The starting design was a 76-residue helical minibinder, and it had no reliably modelled position on its target, an arsenate reductase from Paracoccaceae. All structures and binding effects described here came from computation, not experiment.

Target sequence: MQLYGLDSCDSCRLARKALKYLMVDYIDVRKSEVPKNVLEAALTKFGTALINKSSITWRSLDDVTRTRNPYDLLQAYPTLMKRPLIVNGAKMTLGWKPDVAALYVDWHKN

Starting binder: QEELFEELLDDPEELEGYVKDKIKDGKVSKKKRKAYKKMLKYIKKYLKARKLFPDPDLLSDKYKSYIRRIFKKYLA

This is the structural model for those sequences.
Amino acid sequence: MQLYGLDSCDSCRLARKALKYLMVDYIDVRKSEVPKNVLEAALTKFGTALINKSSITWRSLDDVTRTRNPYDLLQAYPTLMKRPLIVNGAKMTLGWKPDVAALYVDWHKN
Amino acid sequence: QEELFEELLDDPEELEGYVKDKIKDGKVSKKKRKAYKKMLKYIKKYLKARKLFPDPDLLSDKYKSYIRRIFKKYLA
């Protein structure tokens, strides 16, 4: 199981704490690339919802750059990707709101 | 409604950048600029404290509560 995120992201910290029993492999997107196949799958599943248009990175971009293909855009500017992106085999989730957290609750049952 | 603010609040480094830009924005009123300066001071304090303490979740709750209060009172 991989968690793609940032140390500065509080949702990422909360998710890592909640998932500690699953031995999640944490990947900092500033330091390591998201694998191309993972990014493609995430864009297929989430579409434009994967892009954080609230980020300072997004606001620093000019209008031409903002119209780039989302795959190319996220490769050039990894911090635009919404966080956390959690991958477990074929399963993939985005964010750490209560609805997402509920999907993982049953994995912690004794 | 305040979805932009809540997304920034979850990433304090992103919110720090946003607030710094607002402080420099000539169109921002003196009252709002003072509120953004209050936010910035607390954001920097929170980021420093988060590095020093082993349980950041409690600090995160206090941080979010304080910043939301400033937003609602002065910037909403």
């Amino acid at each position: 199981m991989q968690l793609y995120g940032l140390d500065s992201c509080d949702s990422c910290r909360l998710a890592r704490k909640a998932l500690k029993y699953l031995m999640v492999d944490y990947i900092d997107v500033r330091k390591s690339e998201v694998p191309k196949n993972v990014l493609e799958a995430a864009l297929t599943k989430f579409g434009t919802a994967l892009i954080n248009k609230s980020s300072i990175t997004w606001r620093s971009l000019d209008d031409v750059t903002r119209t780039r293909n989302p795959y190319d855009l996220l490769q050039a500017y990894p911090t635009l990707m919404k966080r956390p992106l959690i991958v477990n085999g074929a399963k993939m989730t985005l964010g750490w709101k209560p609805d997402v957290a509920a999907l993982y609750v049953d994995w912690h049952k004794n | 409604q305040e979805e932009l603010f809540e997304e920034l609040l979850d990433d304090p480094e992103e919110l720090e950048g946003y607030v710094k830009d607002k402080i420099k924005d000539g169109k921002v009123s003196k009252k709002k600029r003072k509120a953004y300066k209050k936010m910035l001071k607390y954001i920097k304090k929170y980021l420093k404290a988060r590095k020093l303490f082993p349980d950041p979740d409690l600090l995160s709750d206090k941080y979010k509560s304080y910043i939301r209060r400033i937003f609602k009172k002065y910037l909403a």

Each variant was built on the best design so far, called the template, and compared with it. Swaps were carried forward only when a variant became the template. Residues belong to the binder unless marked as the target's.

The first variant changed R to Q at position 50, in helix 3, and D to G at position 55, in a loop. Its predicted hold on the target was weaker than the template's. Neither design settled into a dependable pose, so contacts could not explain the difference.

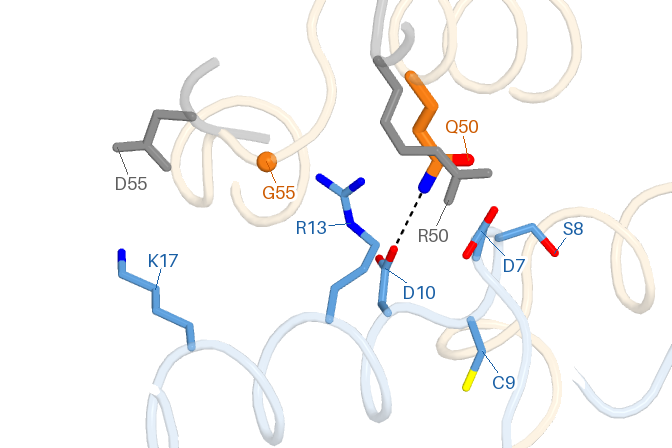
R to Q at 50 and D to G at 55 near target D7, D10, R13 and K17, with old side chains gray, new ones orange and target residues blue. These views use one predicted model apiece and draw its polar contacts as dashes; the description keeps to bonds found in a majority of the models.

P to Y at position 12, in helix 2, was predicted to enhance affinity and gave a new template. A pose emerged, with Y12 just grazing target S8 and D10. So light a touch suggested a backbone effect: proline lacks the amide hydrogen that other residues can donate.

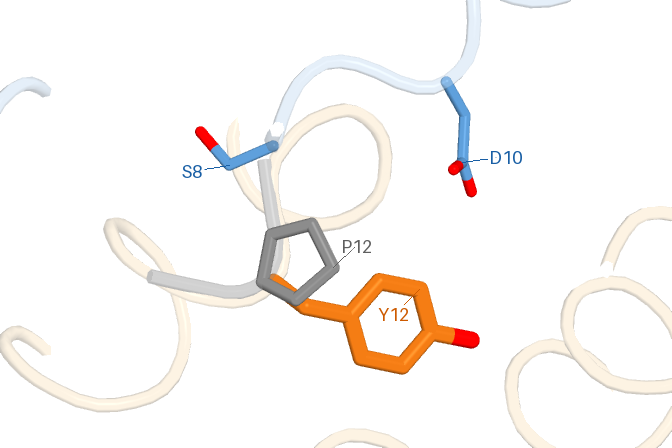
P to Y at 12, with target S8 and D10.

E to D at position 14 and F to Y at position 53 were together computed to be beneficial, and both were kept. In helix 2, the shorter D14 stopped packing against target I56 but still hydrogen-bonded to its backbone, and gained a salt bridge to target R83. The loop residue at 53, previously out of contact, made a backbone hydrogen bond to target R13, while Y46 gained a hydrogen bond to target D10. Either swap could have been responsible.

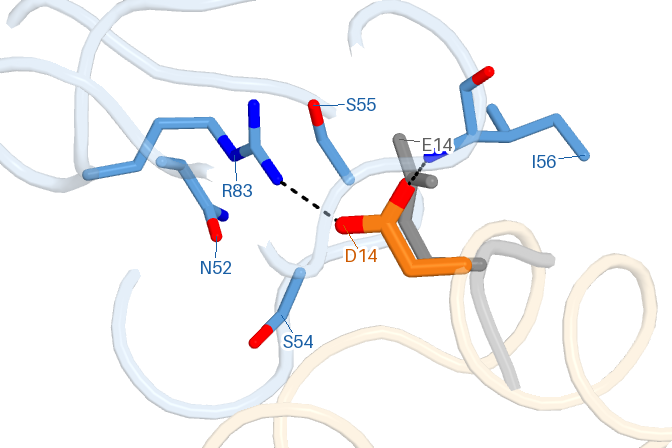
E to D at 14, with target S55, I56 and R83.

With E to D at position 13, the modelled binder plausibly bound worse. Both acids lay against target S8 and paired with target R30, but Y46 and R50 lost their hydrogen bonds to target D10 and the target D7 backbone, respectively. Holding the salt bridge with a shorter side chain may have pulled helix 3 out of place.

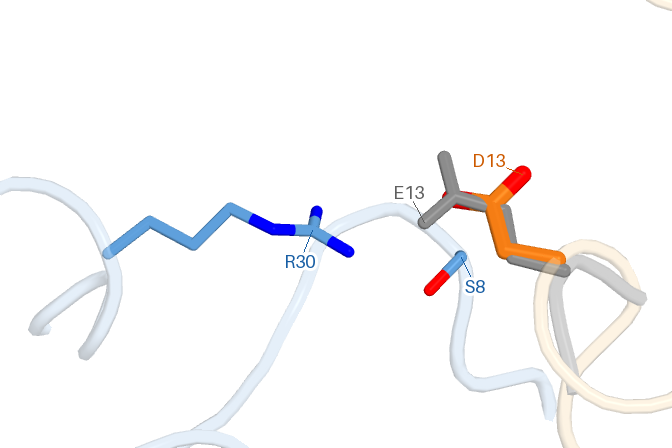
E to D at 13, with target S8 and R30.

R to F at position 50, with S to L at position 60, was expected to weaken the complex. R50 had offered a hydrogen bond to the target D7 backbone and a salt bridge to target D10, whereas phenylalanine merely rested against target D7. In helix 4, L60 gained packing on target R13, apparently too little to compensate.

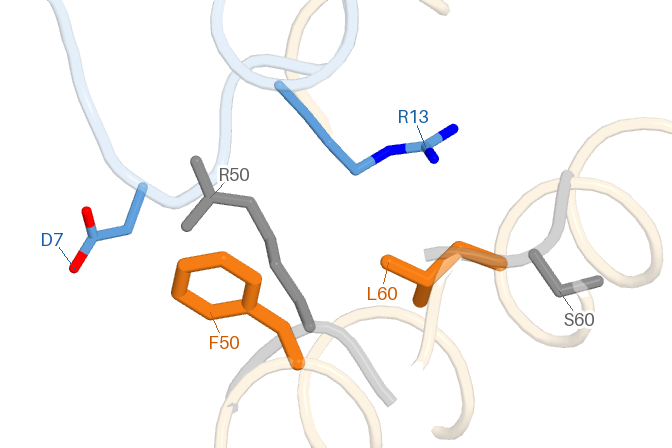
R to F at 50 and S to L at 60, with target D7 and R13 and the old binder laid onto the new pose.

Next came Y to L at position 12 and P to D at position 56, which worsened predicted binding. Leucine kept the backbone hydrogen bond that Y12 now made with target S8 but lost the packing there. In the loop, P56 had nestled against target L14 and K17, and aspartate made no lasting contact. The cost could not be assigned to one swap.

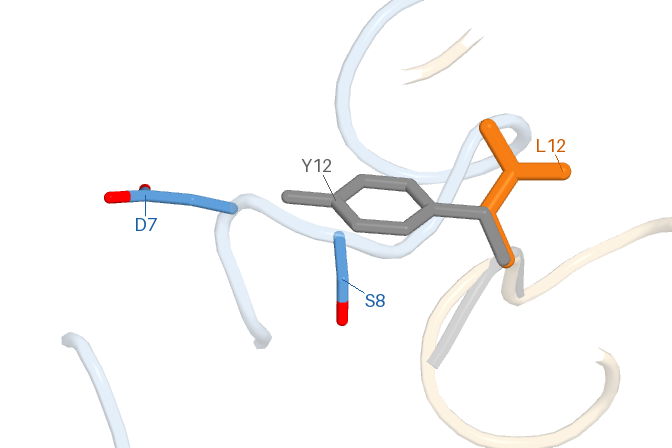
Y to L at 12, with target D7 and S8.

In the variant with E to K at position 7 and L to F at position 9, both in helix 1, the modelled association was far weaker. E7 had formed a salt bridge with target K82, which a lysine would tend to repel, and K7 only brushed target S54. F9 lost the leucine's faint contact with target D10. Charge reversal seemed the likelier cause.

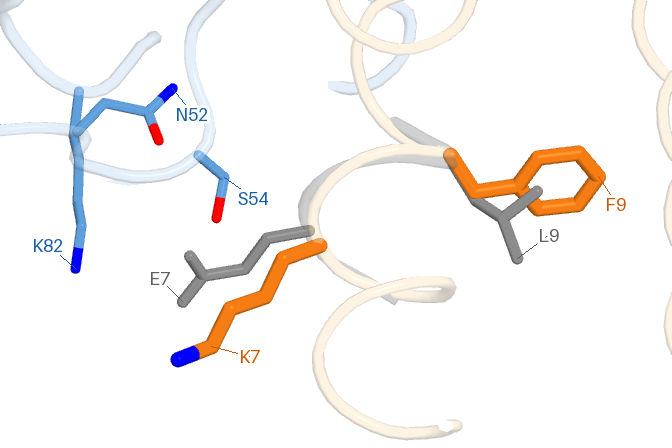
E to K at 7 and L to F at 9, with target S54 and K82.

L to Q at position 8 and D to R at position 10, also in helix 1, sharply reduced predicted affinity. The complex no longer had a trustworthy pose. L8 had leaned on target S54, while the binder's D10 had hydrogen-bonded to target S11 and shared a backbone hydrogen bond with target D10. A long, positive arginine was probably a poor substitute in that close polar fit.

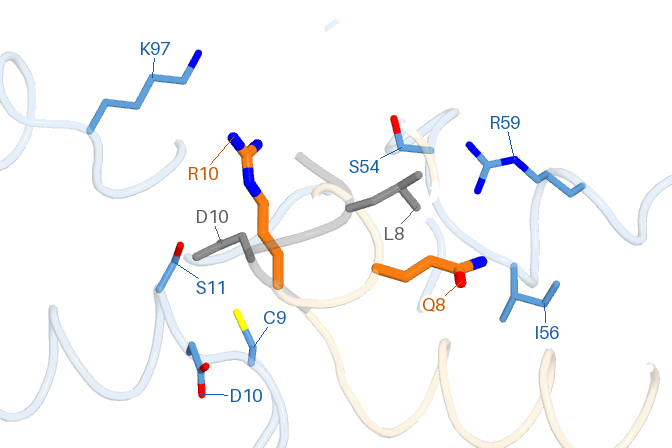
D to R at 10 and L to Q at 8, with target D10, S11 and S54.

For Y to I at position 18 and R to A at position 50, the computed verdict was strongly detrimental. In helix 2, isoleucine lay against target R59 as tyrosine had. Alanine, however, kept none of the arginine's contacts with target D7, S8, D10 and R13, making position 50 the main suspect.

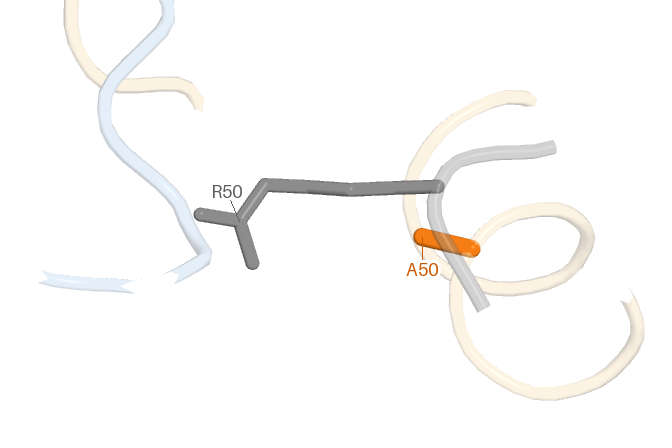
R to A at 50, with the old binder laid onto the new pose and no target residue near enough to draw.

With P to D at position 56 and S to I at position 60, the modelled binder plausibly bound better, and this became the template. D56 again gave up the proline's packing, but I60 settled against target R13, where serine had made no stable contact. A branched hydrocarbon can suit the nonpolar stem of an arginine. D57 also gained a salt bridge to target R13, and R50 traded its bridge to target D10 for a hydrogen bond to the target C9 backbone. Since D56 and a nonpolar residue at 60 had each appeared in losing variants, context evidently mattered.

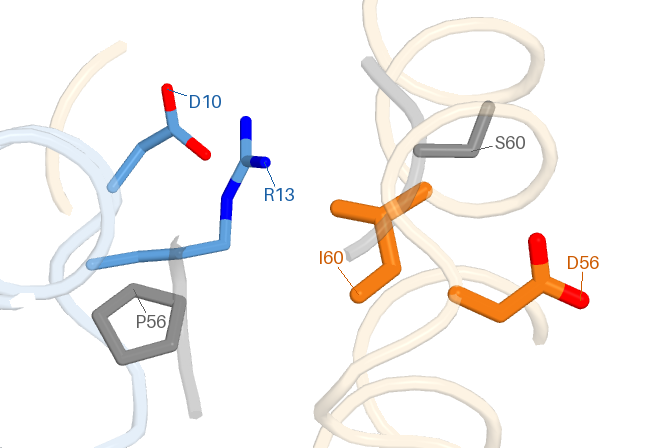
P to D at 56 and S to I at 60, with target D10 and R13 and the old binder laid onto the new pose.

I to V at position 43, in helix 3, and S to A at position 65, in helix 4, were expected to loosen the complex. Neither position engaged the target before or after, so the contacts offered no explanation.

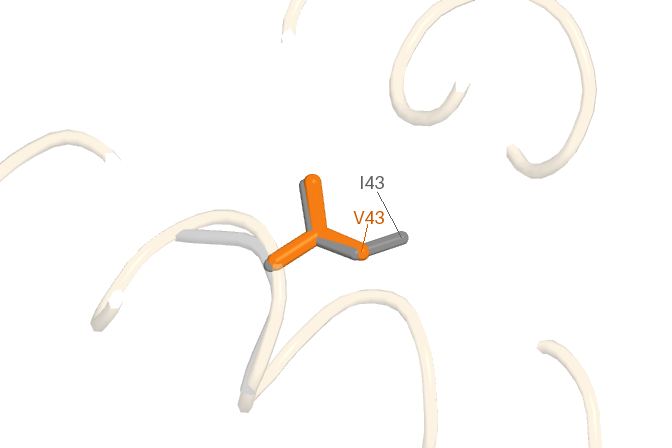
I to V at 43, with no target residue near enough to draw.

L to Y at position 4 and E to Q at position 6, in helix 1, improved predicted binding and joined the template. Where leucine had only skimmed target S54, Y4 packed against it and made a backbone hydrogen bond. The broader ring may have seated this end of the helix better. Position 6 stayed out of contact, though the swaps were not tested separately.

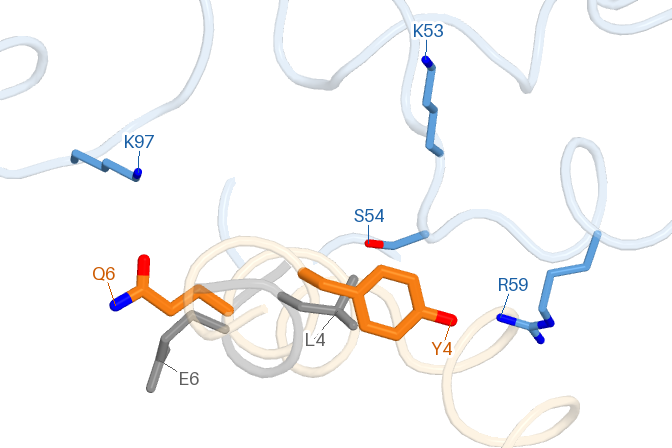
L to Y at 4 and E to Q at 6, with target S54 and K97.

The variant with D to S at position 11 and R to Y at position 50 had a much weaker predicted grip. D11, in the loop before helix 2, had hydrogen-bonded to target S8 and formed a salt bridge with target R83, and serine scarcely reached either. Y50 preserved the hydrogen bonds to the target D7 and C9 backbones and added packing, so suspicion fell mainly on position 11.

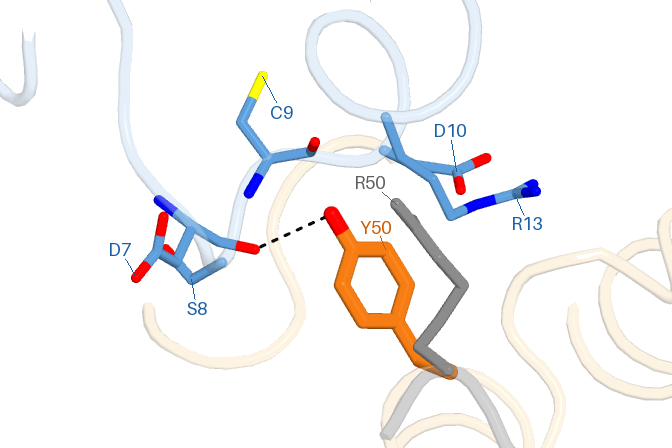
R to Y at 50, with target D7, C9, D10 and R13 and the old binder laid onto the new pose.

D to N at position 11, on its own, lowered computed affinity. Asparagine kept the hydrogen bond and packing with target S8 but lost the salt bridge to target R83. Because the two side chains are nearly the same shape, this was good evidence that the negative charge mattered.

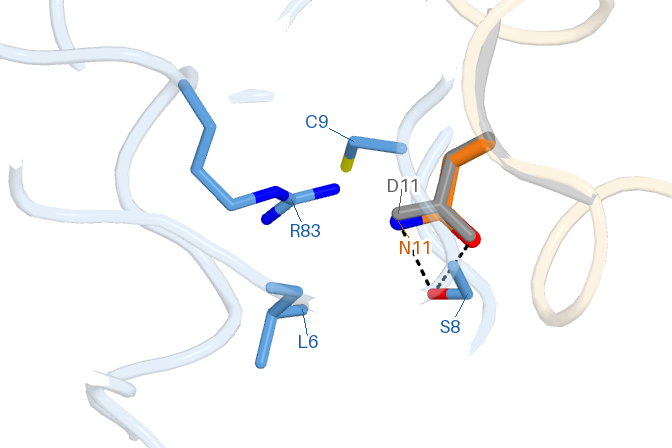
D to N at 11, with target S8, C9 and R83.

Y to H at position 46 and R to D at position 50 were judged highly detrimental in the prediction. Both helix 3 positions lost contact. Y46 had packed against and hydrogen-bonded to target D10, which the shorter histidine probably could not reach. Aspartate, unlike arginine, had no side-chain donor for the target's backbone at D7 and C9.

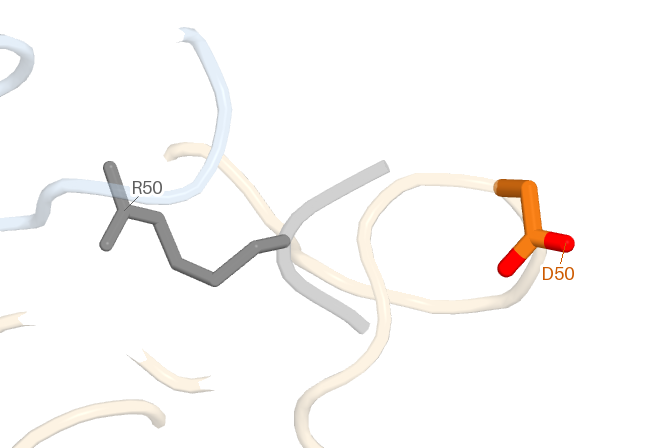
R to D at 50, with the old binder laid onto the new pose and no target residue near enough to draw.

With L to S at position 8 and D to S at position 11, the modelled binder plausibly bound much worse. Position 8 stayed at the fringe of target S54 and R59. S11 again lost the bonds to target S8 and R83, and the binder's D10 let go of the target S11 backbone. Losing both charge and hydrogen bonding at 11 may explain why the serine variants fell further than the asparagine one.

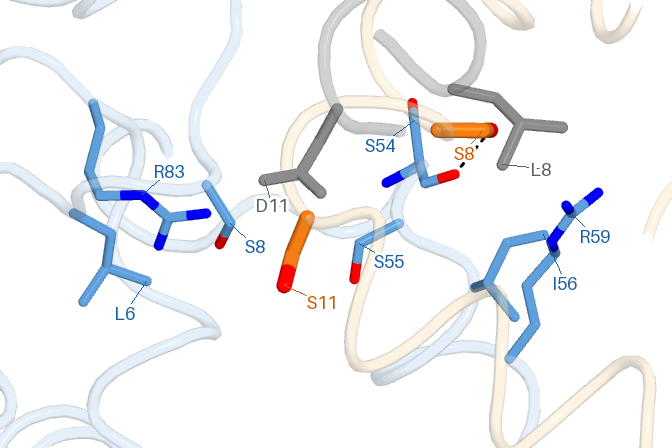
D to S at 11 and L to S at 8, with target S8, S54, R59 and R83.

D to S at position 10 and E to L at position 13 were expected to weaken the complex greatly. S10 retained the backbone link to target D10 but lost the hydrogen bonds to target S11. L13 still lay against target S8 but could not pair with target R30. Relieving the like-charge closeness of binder D10 and target D10 apparently did not repay those losses.

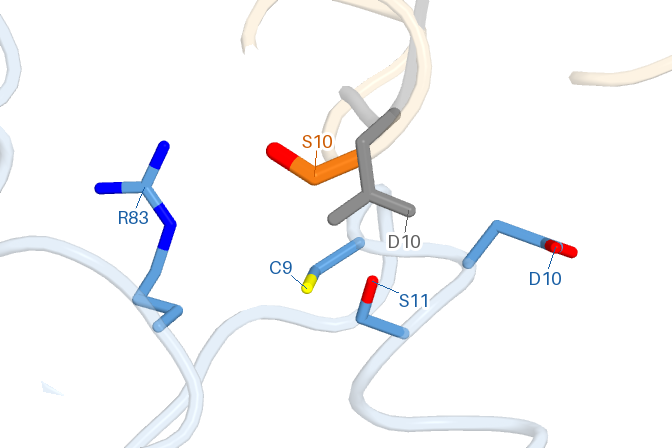
D to S at 10, with target C9, D10 and S11.

Another pairing, Y to I at position 18 and R to K at position 50, worsened predicted binding. I18 sat more firmly on target R59, but K50 kept only the packing on target R13, losing the hydrogen bonds to the target D7 and C9 backbones. Positive charge alone seemed no replacement for arginine's broad hydrogen-bonding tip.

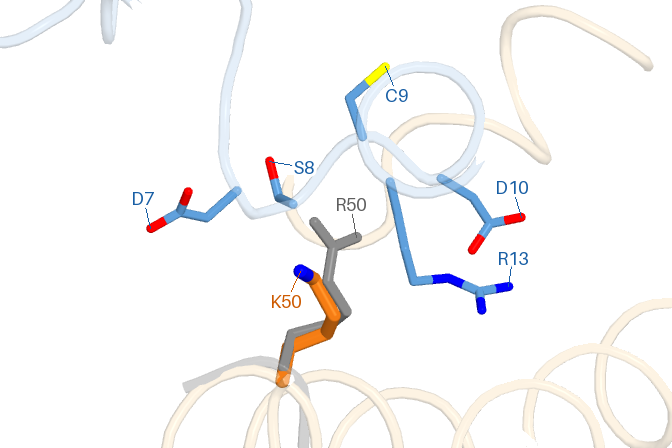
R to K at 50, with target D7, C9 and R13.

In the variant with Q to E at position 6 and Y to F at position 46, the computed interaction was weaker than the template's. E6 gained a salt bridge to target K97. F46 still packed against target D10 but, lacking a hydroxyl, lost the hydrogen bond, and R50 slipped off the target C9 backbone. The hydroxyl plausibly helped hold helix 3 in place.

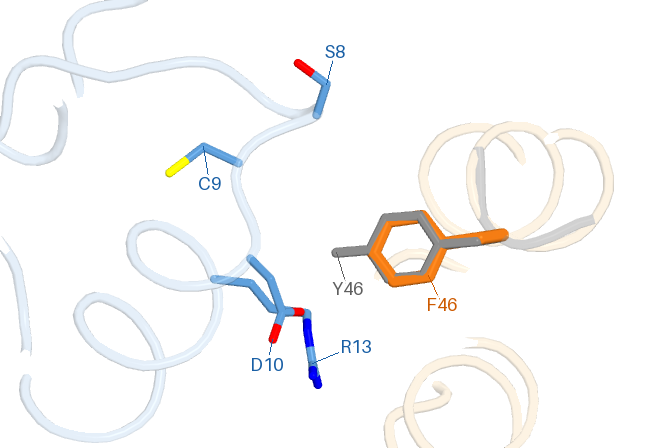
Y to F at 46, with target C9, D10 and R13.

The best design overall was the template completed by the swaps at positions 4 and 6. It carried Y4, Q6, Y12, D14, Y53, D56 and I60, had a confidently modelled interface, and was predicted to bind far better than the start.

Final binder: QEEYFQELLDDYEDLEGYVKDKIKDGKVSKKKRKAYKKMLKYIKKYLKARKLYPDDDLLIDKYKSYIRRIFKKYLA

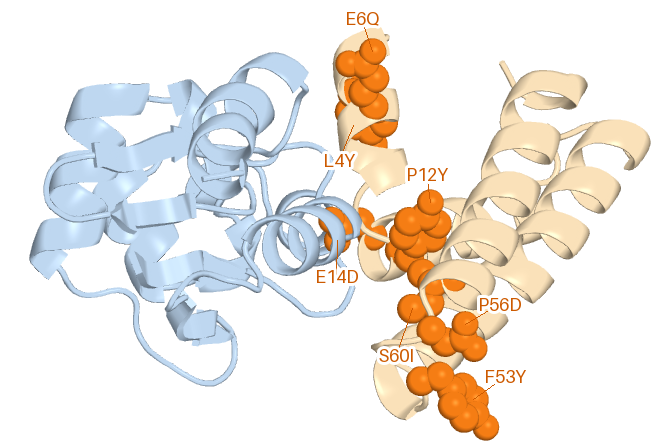
The final complex, with the target pale blue, the binder pale orange and side chains that differ from the start as orange spheres.

The predictions favored a binder that gripped the target's D7 to R13 stretch and met the surrounding arginines with acids. The center was binder positions 10 to 14: aspartate at 10 for target S11, aspartate at 11 and 14 for target R83, the longer glutamate at 13 for target R30, and tyrosine at 12, its backbone bonded to target S8. Helix 3 did best with hydrogen-bond donors, Y46 for target D10 and R50 for the target D7 and C9 backbones. Helix 4 met target R13 with nonpolar I60 and acidic D57 and D61, while K64 paired with target D10. At the edge, Y4 rested on target S54.

The predictions disfavored proline at 12, shortening the acid at 13 and removing the charge at 11. With less certainty, because the swaps came in pairs, they also argued against positive charges at 7 or 10 and against replacing Y46 or R50. A new salt bridge or extra packing was often not enough when an established polar contact was lost.